# Side-chain changes at the interface of an antibody Fv with RidA

## The starting design

The starting design was a 230-residue antibody Fv set against helices and adjoining loops of the enamine deaminase RidA.

Target sequence: MRAIVPPGMENFPAQSGYSPGMICNGFLFMAGQLGRDAQMNVIADPEAQFARAFENVGRILTEAGCAVRDIVDLTTFHVGLQSHIGLFKQVRDRFMQGHQPPWTAIGIVELSRPGLLVEIKATARLPVA

Starting Fv sequences: VH: QVELVQSGAEVKKPGESLKISCKGSGYTFTRSKIGWVRQAPGKGLEWMGEIDADDGKTEYSPSFQGQVTISADKSISTAYLQWSSLKASDTAMYYCARSLIFQLYIDYWGQGTLVTVSS VL: DIALTQPASVSGSPGQSITISCTGTSSDVRKYFEVSWYQQHPGKAPKLMIYENAFRPSGVSNRFSGSKSGNTASLTISGLQAEDEADYYCSSYEFLRGISVFGGGTKLTVL

Folding the sequences together gives this model.
Amino acid sequence: MRAIVPPGMENFPAQSGYSPGMICNGFLFMAGQLGRDAQMNVIADPEAQFARAFENVGRILTEAGCAVRDIVDLTTFHVGLQSHIGLFKQVRDRFMQGHQPPWTAIGIVELSRPGLLVEIKATARLPVA
Amino acid sequence: QVELVQSGAEVKKPGESLKISCKGSGYTFTRSKIGWVRQAPGKGLEWMGEIDADDGKTEYSPSFQGQVTISADKSISTAYLQWSSLKASDTAMYYCARSLIFQLYIDYWGQGTLVTVSS
Amino acid sequence: DIALTQPASVSGSPGQSITISCTGTSSDVRKYFEVSWYQQHPGKAPKLMIYENAFRPSGVSNRFSGSKSGNTASLTISGLQAEDEADYYCSSYEFLRGISVFGGGTKLTVL
């Protein structure tokens, strides 16, 4: 097993007790990603928040040598799902660039901090060597 | 190491066509977007547009929509900027610029291609 | 519809700290601005100095720092040196529209 810690997430294992990513048996398992900026502030603008959450997924992918097309499963957790799902789909589609992994979207009561609207849980395969 | 190498300086007349190039090396070209940035003599930087190096999708600044064409040939890791009919006002330095797909900033710049358009 | 405004010039003496501002405006007052900063010496290509408001890429001196408060980003150069004399540009990118903008640039003069 191998932990994946991209630039900008170096403190997560020690400070928060989890790894951003873990490679096991040819798969990359990623912790849920949130729409927080580099200073850990919640981004209030929903479009920018969704884009940042996906960008954070992308950072873990890149560190592991994966691409967006390597995502094999996508689960998303939403505060106010029905209010934001249209905008979220636009951001998702731009991030995925035509890739269509299985997707589950779930509405929830709250996330870890006020103002968070989405948490993105993705799993990827490693490219064949 | 990541490197963007642009084609050489061009001297053209109004009405002529031109295609300049930007070749990326030292990284997987198709994991990037290539942008083009104009700098007129003595002026600031102007973002013109970008291309996704994998699927060829382009985005243009409204100021440049319809005035230039951005393209790429991923088989040779090269992006292009082209004009069908140059104007004197196209005289400028043109930079190519790399962002990884998920980056919202430019991490590497080409050396620039000076385009001079004069009668 | 994002616009970035920078002062045309700033100046300082060697050893001082100086700050260059970059203020974003948009028709949507809630619009989030994330800023990167580029240094350009005469006749040279721009170089990334700060990304994501405050991070330095490898190889950039820690005399350069970035911050953001509200819609205004700031690039601060401490311990000003002669080689810091250059043009500085801020930039921001709008993810869904796929559009970047640059500020007008700030000429830093070291007296």

All structures and binding outcomes here were predicted, and none was measured experimentally. Numbering is sequential along each chain and follows no antibody scheme.

In CDR-H3, heavy-chain Phe102 rested on target Gly58 and Phe95, while heavy-chain Glu50 and Glu59 in CDR-H2 formed salt bridges with target Arg94. Light-chain Phe95 and Leu96 covered the area around target Val91. Light-chain Glu34 and Glu52 paired with target Arg52 and Arg59, respectively, although both lay near the similarly charged target Glu55. Each step was compared with the current lead, initially this design.

## The light chain near target Gln39 and Arg52

Step 1 introduced light-chain p.Ala54His, and the predicted effect was negative. This CDR-L2 alanine had only grazed target Gln39. The variant could not be placed reliably on the target, so crowding by the larger histidine remained a conjecture.

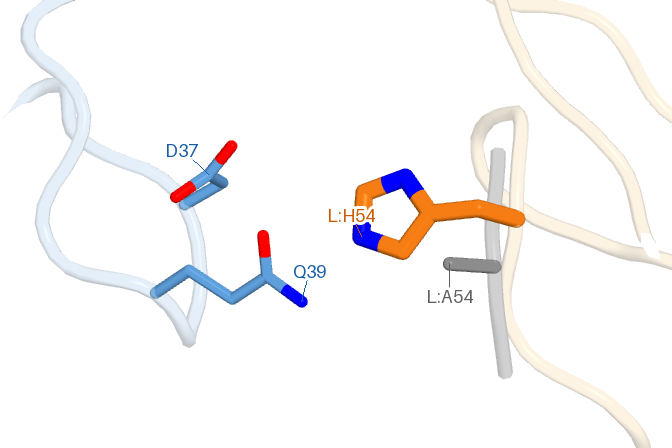
Light-chain p.Ala54His near target Asp37 and Gln39, with the old side chain in gray, the new one in orange and target residues in blue. These views use one predicted model apiece and draw its polar contacts as dashes; the discussion ignores those that don't recur across predictions.

Step 2, light-chain p.Asn53Phe, was predicted to be strongly deleterious. The asparagine had also made only marginal contact with target Gln39, and again no dependable binding geometry emerged. A bulky, nonpolar ring may have been ill suited to this polar loop.

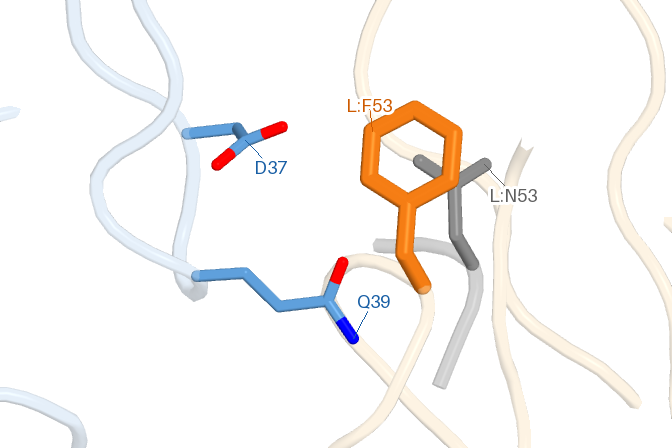
Light-chain p.Asn53Phe near target Asp37 and Gln39.

Step 3 combined heavy-chain p.Ile101Val with light-chain p.Glu34Gln, and predicted affinity was lower. The isoleucine had leaned on target Gln97, and the glutamate had paired with target Arg52. A neutral glutamine would relieve repulsion from target Glu55 but forfeit that salt bridge. The variant's placement was uncertain, and neither swap could be blamed alone.

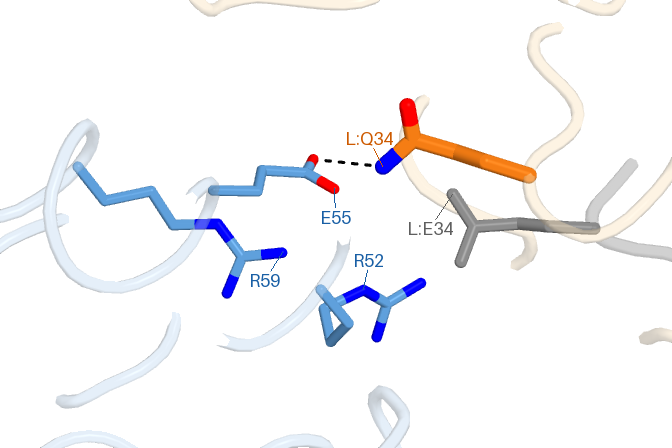
Light-chain p.Glu34Gln with target Arg52, Glu55 and Arg59.

## The heavy chain around target Thr62

In step 4, heavy-chain p.Arg31Leu was predicted to be neutral. This CDR-H1 position exchanged a hydrogen bond to the backbone of target Gly65 for nonpolar contact with target Ala67, apparently an even trade. The starting design remained the current lead.

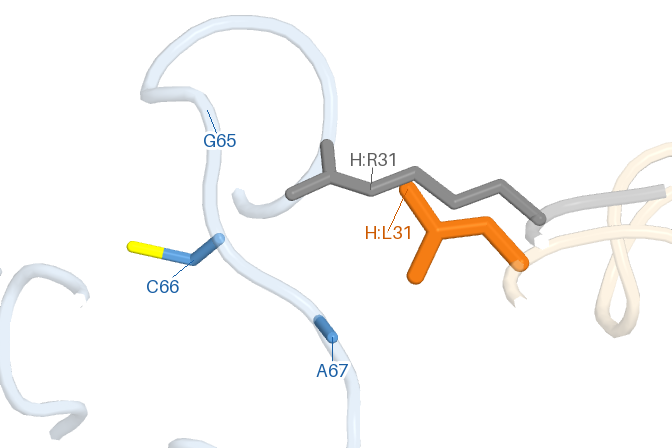
Heavy-chain p.Arg31Leu beside target Gly65, Cys66 and Ala67.

Step 5 made the CDR-H3 swap heavy-chain p.Leu100Arg, and predicted affinity was much higher. Leucine had lacked a stable partner, whereas arginine formed a salt bridge with target Glu63, lay against target Thr62 and hydrogen-bonded to its backbone. The Fv shifted, gaining backbone hydrogen bonds from heavy-chain Ile101 and Phe102 to target Thr62 and Arg59 while losing the salt bridges to target Arg94. A long, cationic side chain reaching an acidic helix residue plausibly drove the gain. This variant became the current lead.

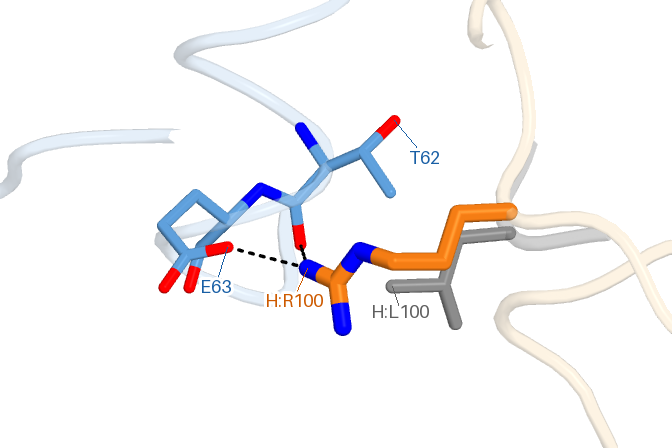
Heavy-chain p.Leu100Arg with target Thr62 and Glu63, the old binder laid onto the new pose.

Step 6, heavy-chain p.Arg100Asn, had a negative predicted effect. Asparagine kept none of the arginine's contacts, and the Fv moved, restoring the pairing of heavy-chain Glu59 with target Arg94. Polarity without length or charge appeared insufficient, and the arginine stayed.

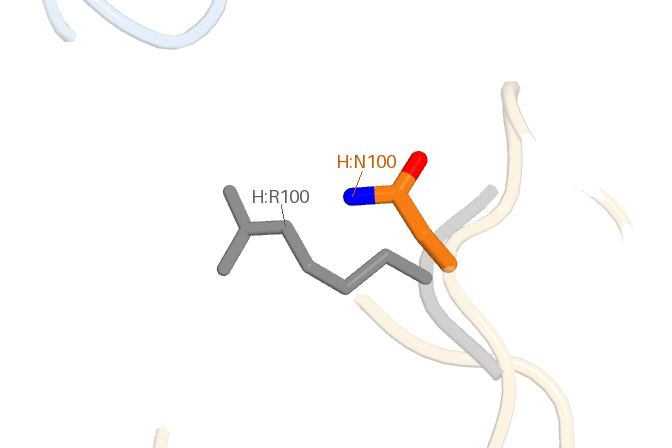
Heavy-chain p.Arg100Asn, the old binder laid onto the new pose, with no target residue close enough to be drawn.

With heavy-chain p.Ile101Tyr in step 7, predicted affinity was essentially unchanged. Packing against target Thr62 replaced a backbone hydrogen bond to it, and heavy-chain Phe102 settled against target Arg59. These changes may have offset each other, and the swap was not retained.

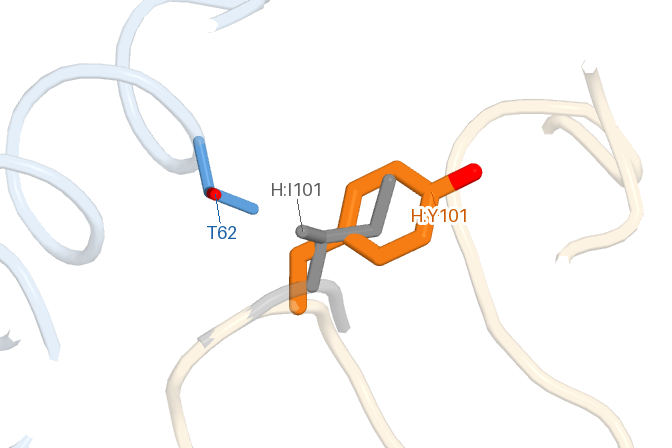
Heavy-chain p.Ile101Tyr beside target Thr62.

## Target Glu55 and the surrounding surface

Step 8, heavy-chain p.Leu104His, was predicted to be beneficial. In the current lead, this CDR-H3 leucine had only brushed target Glu55 and Arg59. Histidine sat against Glu55 and hydrogen-bonded to it, suggesting that a donor suited the carboxylate better than a hydrocarbon did. The swap was carried forward, although heavy-chain Ile101 lost its bond to target Thr62 and heavy-chain Phe102 left target Val68.

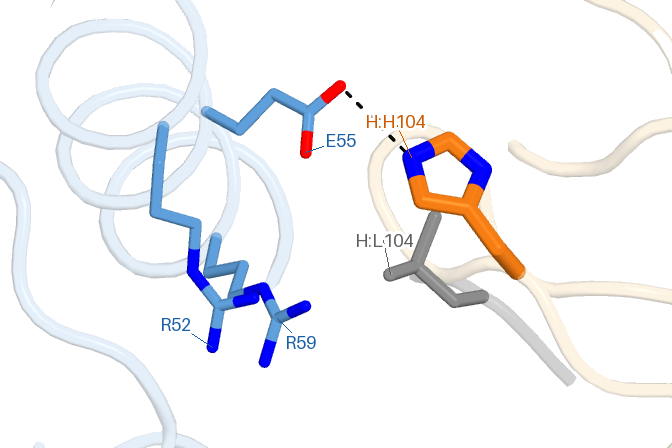
Heavy-chain p.Leu104His with target Arg52, Glu55 and Arg59.

Step 9 paired heavy-chain p.Arg31Tyr with light-chain p.Phe95Tyr, and the predicted effect was neutral. The heavy-chain tyrosine kept contact with target Thr62 and added packing and hydrogen bonds at the backbone of target Gly65 and Cys66. The light-chain tyrosine, in CDR-L3, hydrogen-bonded to target Glu55 but lost target Arg52. The added bonds may merely have repaid the cost of removing water from polar groups. Neither swap was kept.

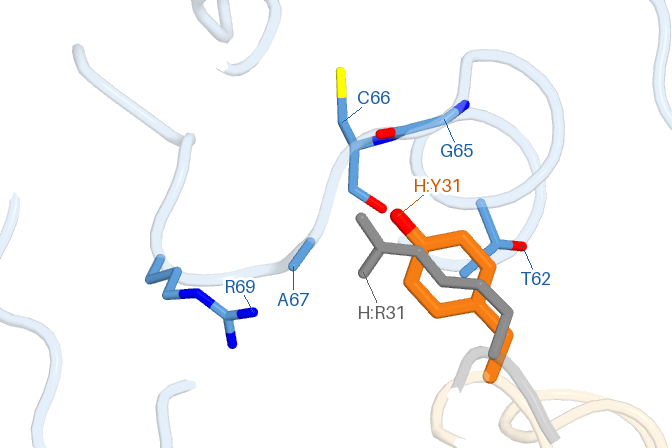
Heavy-chain p.Arg31Tyr with target Thr62, Gly65, Cys66, Ala67 and Arg69.

For heavy-chain p.His104Thr in step 10, predicted affinity was lower. Threonine lost the hydrogen bond to target Glu55 and, like the earlier leucine, scarcely reached that residue or target Arg59. Its hydroxyl could donate a hydrogen bond but probably sat too close to the backbone. Histidine was retained.

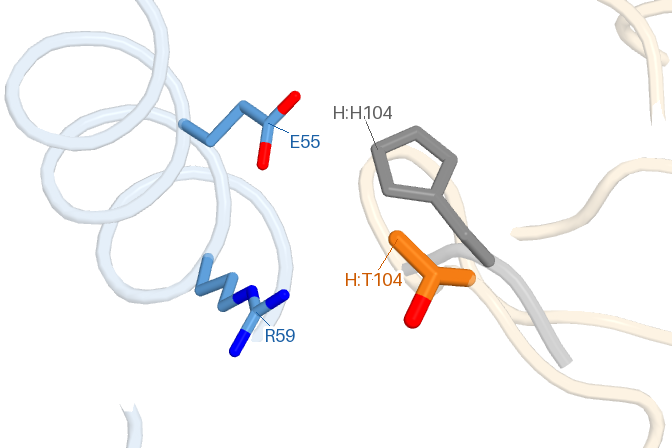
Heavy-chain p.His104Thr near target Glu55 and Arg59.

Step 11 combined heavy-chain p.Asp55Asn with light-chain p.Phe95Leu, and the predicted effect was positive. In CDR-H2, asparagine hydrogen-bonded to target Gln97, which aspartate had hardly touched. The light-chain phenylalanine had spanned target Ala48, Ala51, Arg52 and Glu55, whereas leucine met only Ala48. Light-chain Arg30 also gained a salt bridge with target Asp45. The new polar contacts may have outweighed the reduced packing, but the contributions could not be separated. Both swaps entered the current lead.

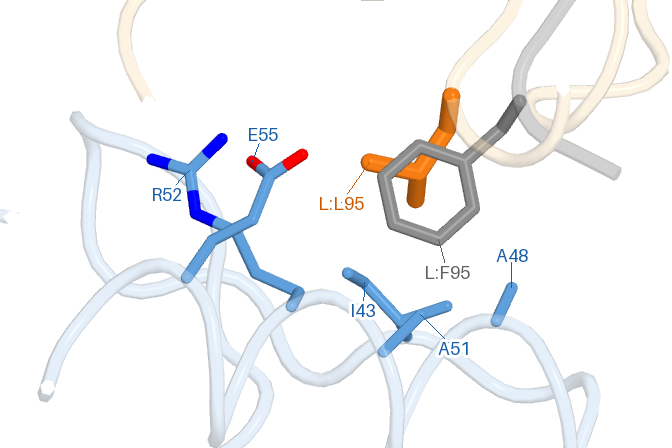
Light-chain p.Phe95Leu with target Ile43, Ala48, Ala51, Arg52 and Glu55.

## CDR-H3 and the neighboring light-chain loops

In step 12, heavy-chain p.Ile101Leu was predicted to be beneficial. Isoleucine by then had no persistent target contact, and leucine only skimmed target Thr62, so the contacts did not explain the gain. The swap was carried forward.

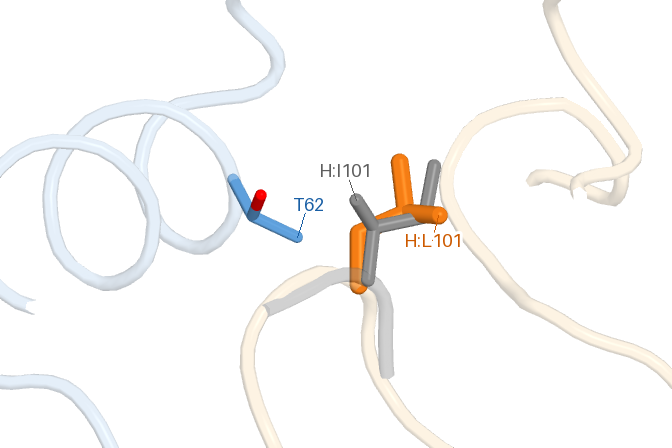
Heavy-chain p.Ile101Leu beside target Thr62.

Step 13, heavy-chain p.Gln103Phe, left predicted affinity about the same. Both side chains lay against target Arg59, but the ring replaced a hydrogen bond to the backbone of target Pro7 with packing on that proline. The Fv shifted, moving heavy-chain Arg31 from target Cys66 toward Thr62. Gains and losses seemed to balance, and glutamine stayed.

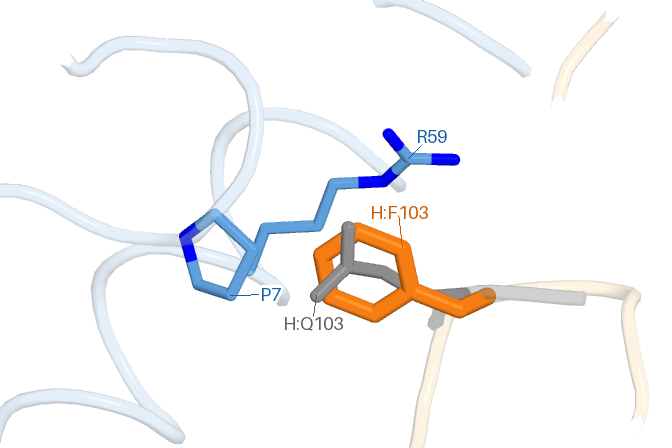
Heavy-chain p.Gln103Phe with target Pro7 and Arg59.

Light-chain p.Glu52Tyr, in step 14, was predicted to be neutral. This CDR-L2 position kept its contacts with target Ala38 and Gln39, while its salt bridge to target Arg59 gave way to a hydrogen bond and packing. The ring also reached target Gly8, so added surface may have compensated for lost charge. The current lead was unchanged.

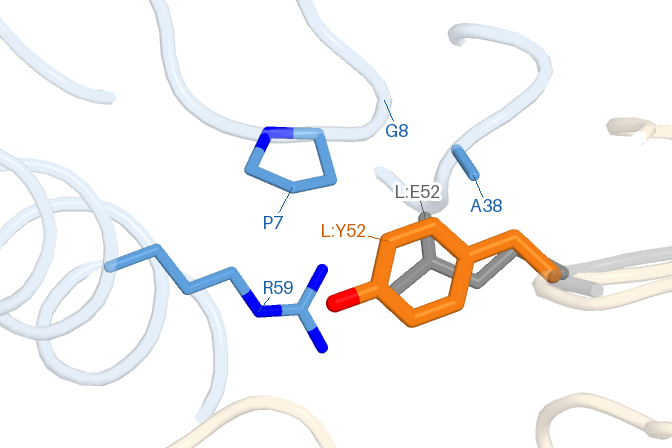
Light-chain p.Glu52Tyr with target Pro7, Gly8, Ala38 and Arg59.

Step 15 joined heavy-chain p.Arg100Ile with light-chain p.Leu95Phe and was predicted to be deleterious. Isoleucine lost the arginine's salt bridge to target Glu63 and its contact with target Pro7. As the Fv shifted, light-chain position 95 moved from target Ala48 to a broad patch spanning target Ala51, Glu55, Val91, Arg94 and Phe95. A penalty for removing the arginine would agree with step 6, although neither swap was isolated here. Both were dropped.

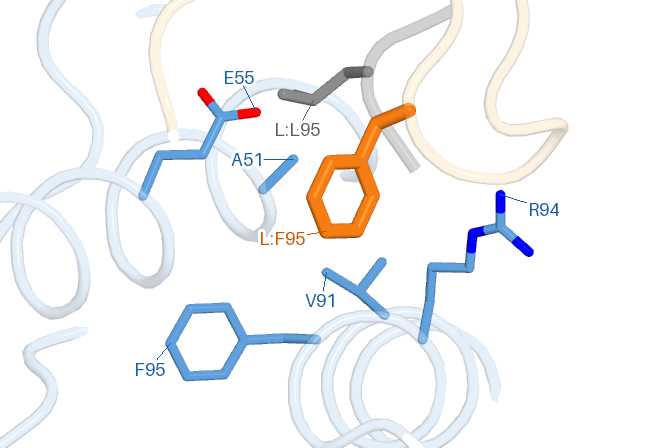
Light-chain p.Leu95Phe with target Ala51, Glu55, Val91, Arg94 and Phe95, the old binder laid onto the new pose.

## The whole interface

The best design was the one from step 12, with much higher predicted affinity than the start. It carried heavy-chain p.Asp55Asn, p.Leu100Arg, p.Ile101Leu and p.Leu104His, together with light-chain p.Phe95Leu, and its interface was modelled with confidence.

Final Fv sequences: VH: QVELVQSGAEVKKPGESLKISCKGSGYTFTRSKIGWVRQAPGKGLEWMGEIDADNGKTEYSPSFQGQVTISADKSISTAYLQWSSLKASDTAMYYCARSRLFQHYIDYWGQGTLVTVSS VL: DIALTQPASVSGSPGQSITISCTGTSSDVRKYFEVSWYQQHPGKAPKLMIYENAFRPSGVSNRFSGSKSGNTASLTISGLQAEDEADYYCSSYELLRGISVFGGGTKLTVL

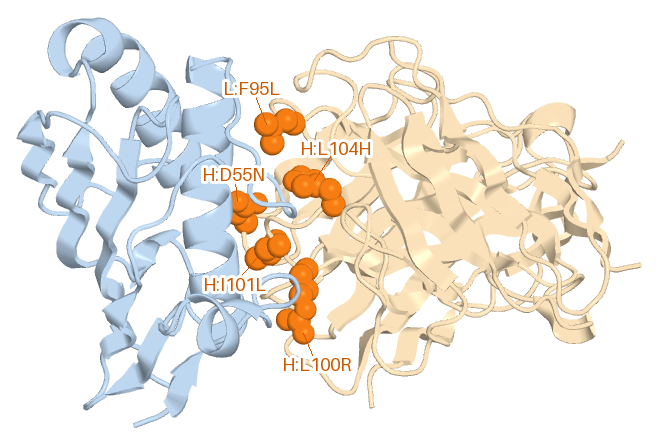
The final complex, with the target in pale blue, the binder in pale orange and side chains that differ from the start as orange spheres.

The predictions favored a CDR-H3 that complemented the target's acidic helix residues: a long, positive side chain at heavy-chain position 100 for target Glu63, and a hydrogen-bond donor with histidine's reach at heavy-chain position 104 for target Glu55. Between them, heavy-chain Phe102, which was never varied, supplied aromatic packing against target Gly58 and Phe95. Light-chain Glu34 and Glu52 offered negative charge to the patch formed by target Arg52 and Arg59, although tyrosine served about as well at light-chain position 52.

Leucine was favored at heavy-chain position 101 for unclear reasons, and heavy-chain Asn55 and light-chain Leu95 were favored as a pair. Heavy-chain positions 31 and 103 tolerated both polar and nonpolar side chains. The predictions disfavored shorter, uncharged residues at heavy-chain position 100, leucine or threonine at heavy-chain position 104, and bulky rings at light-chain positions 53 and 54 beside target Gln39.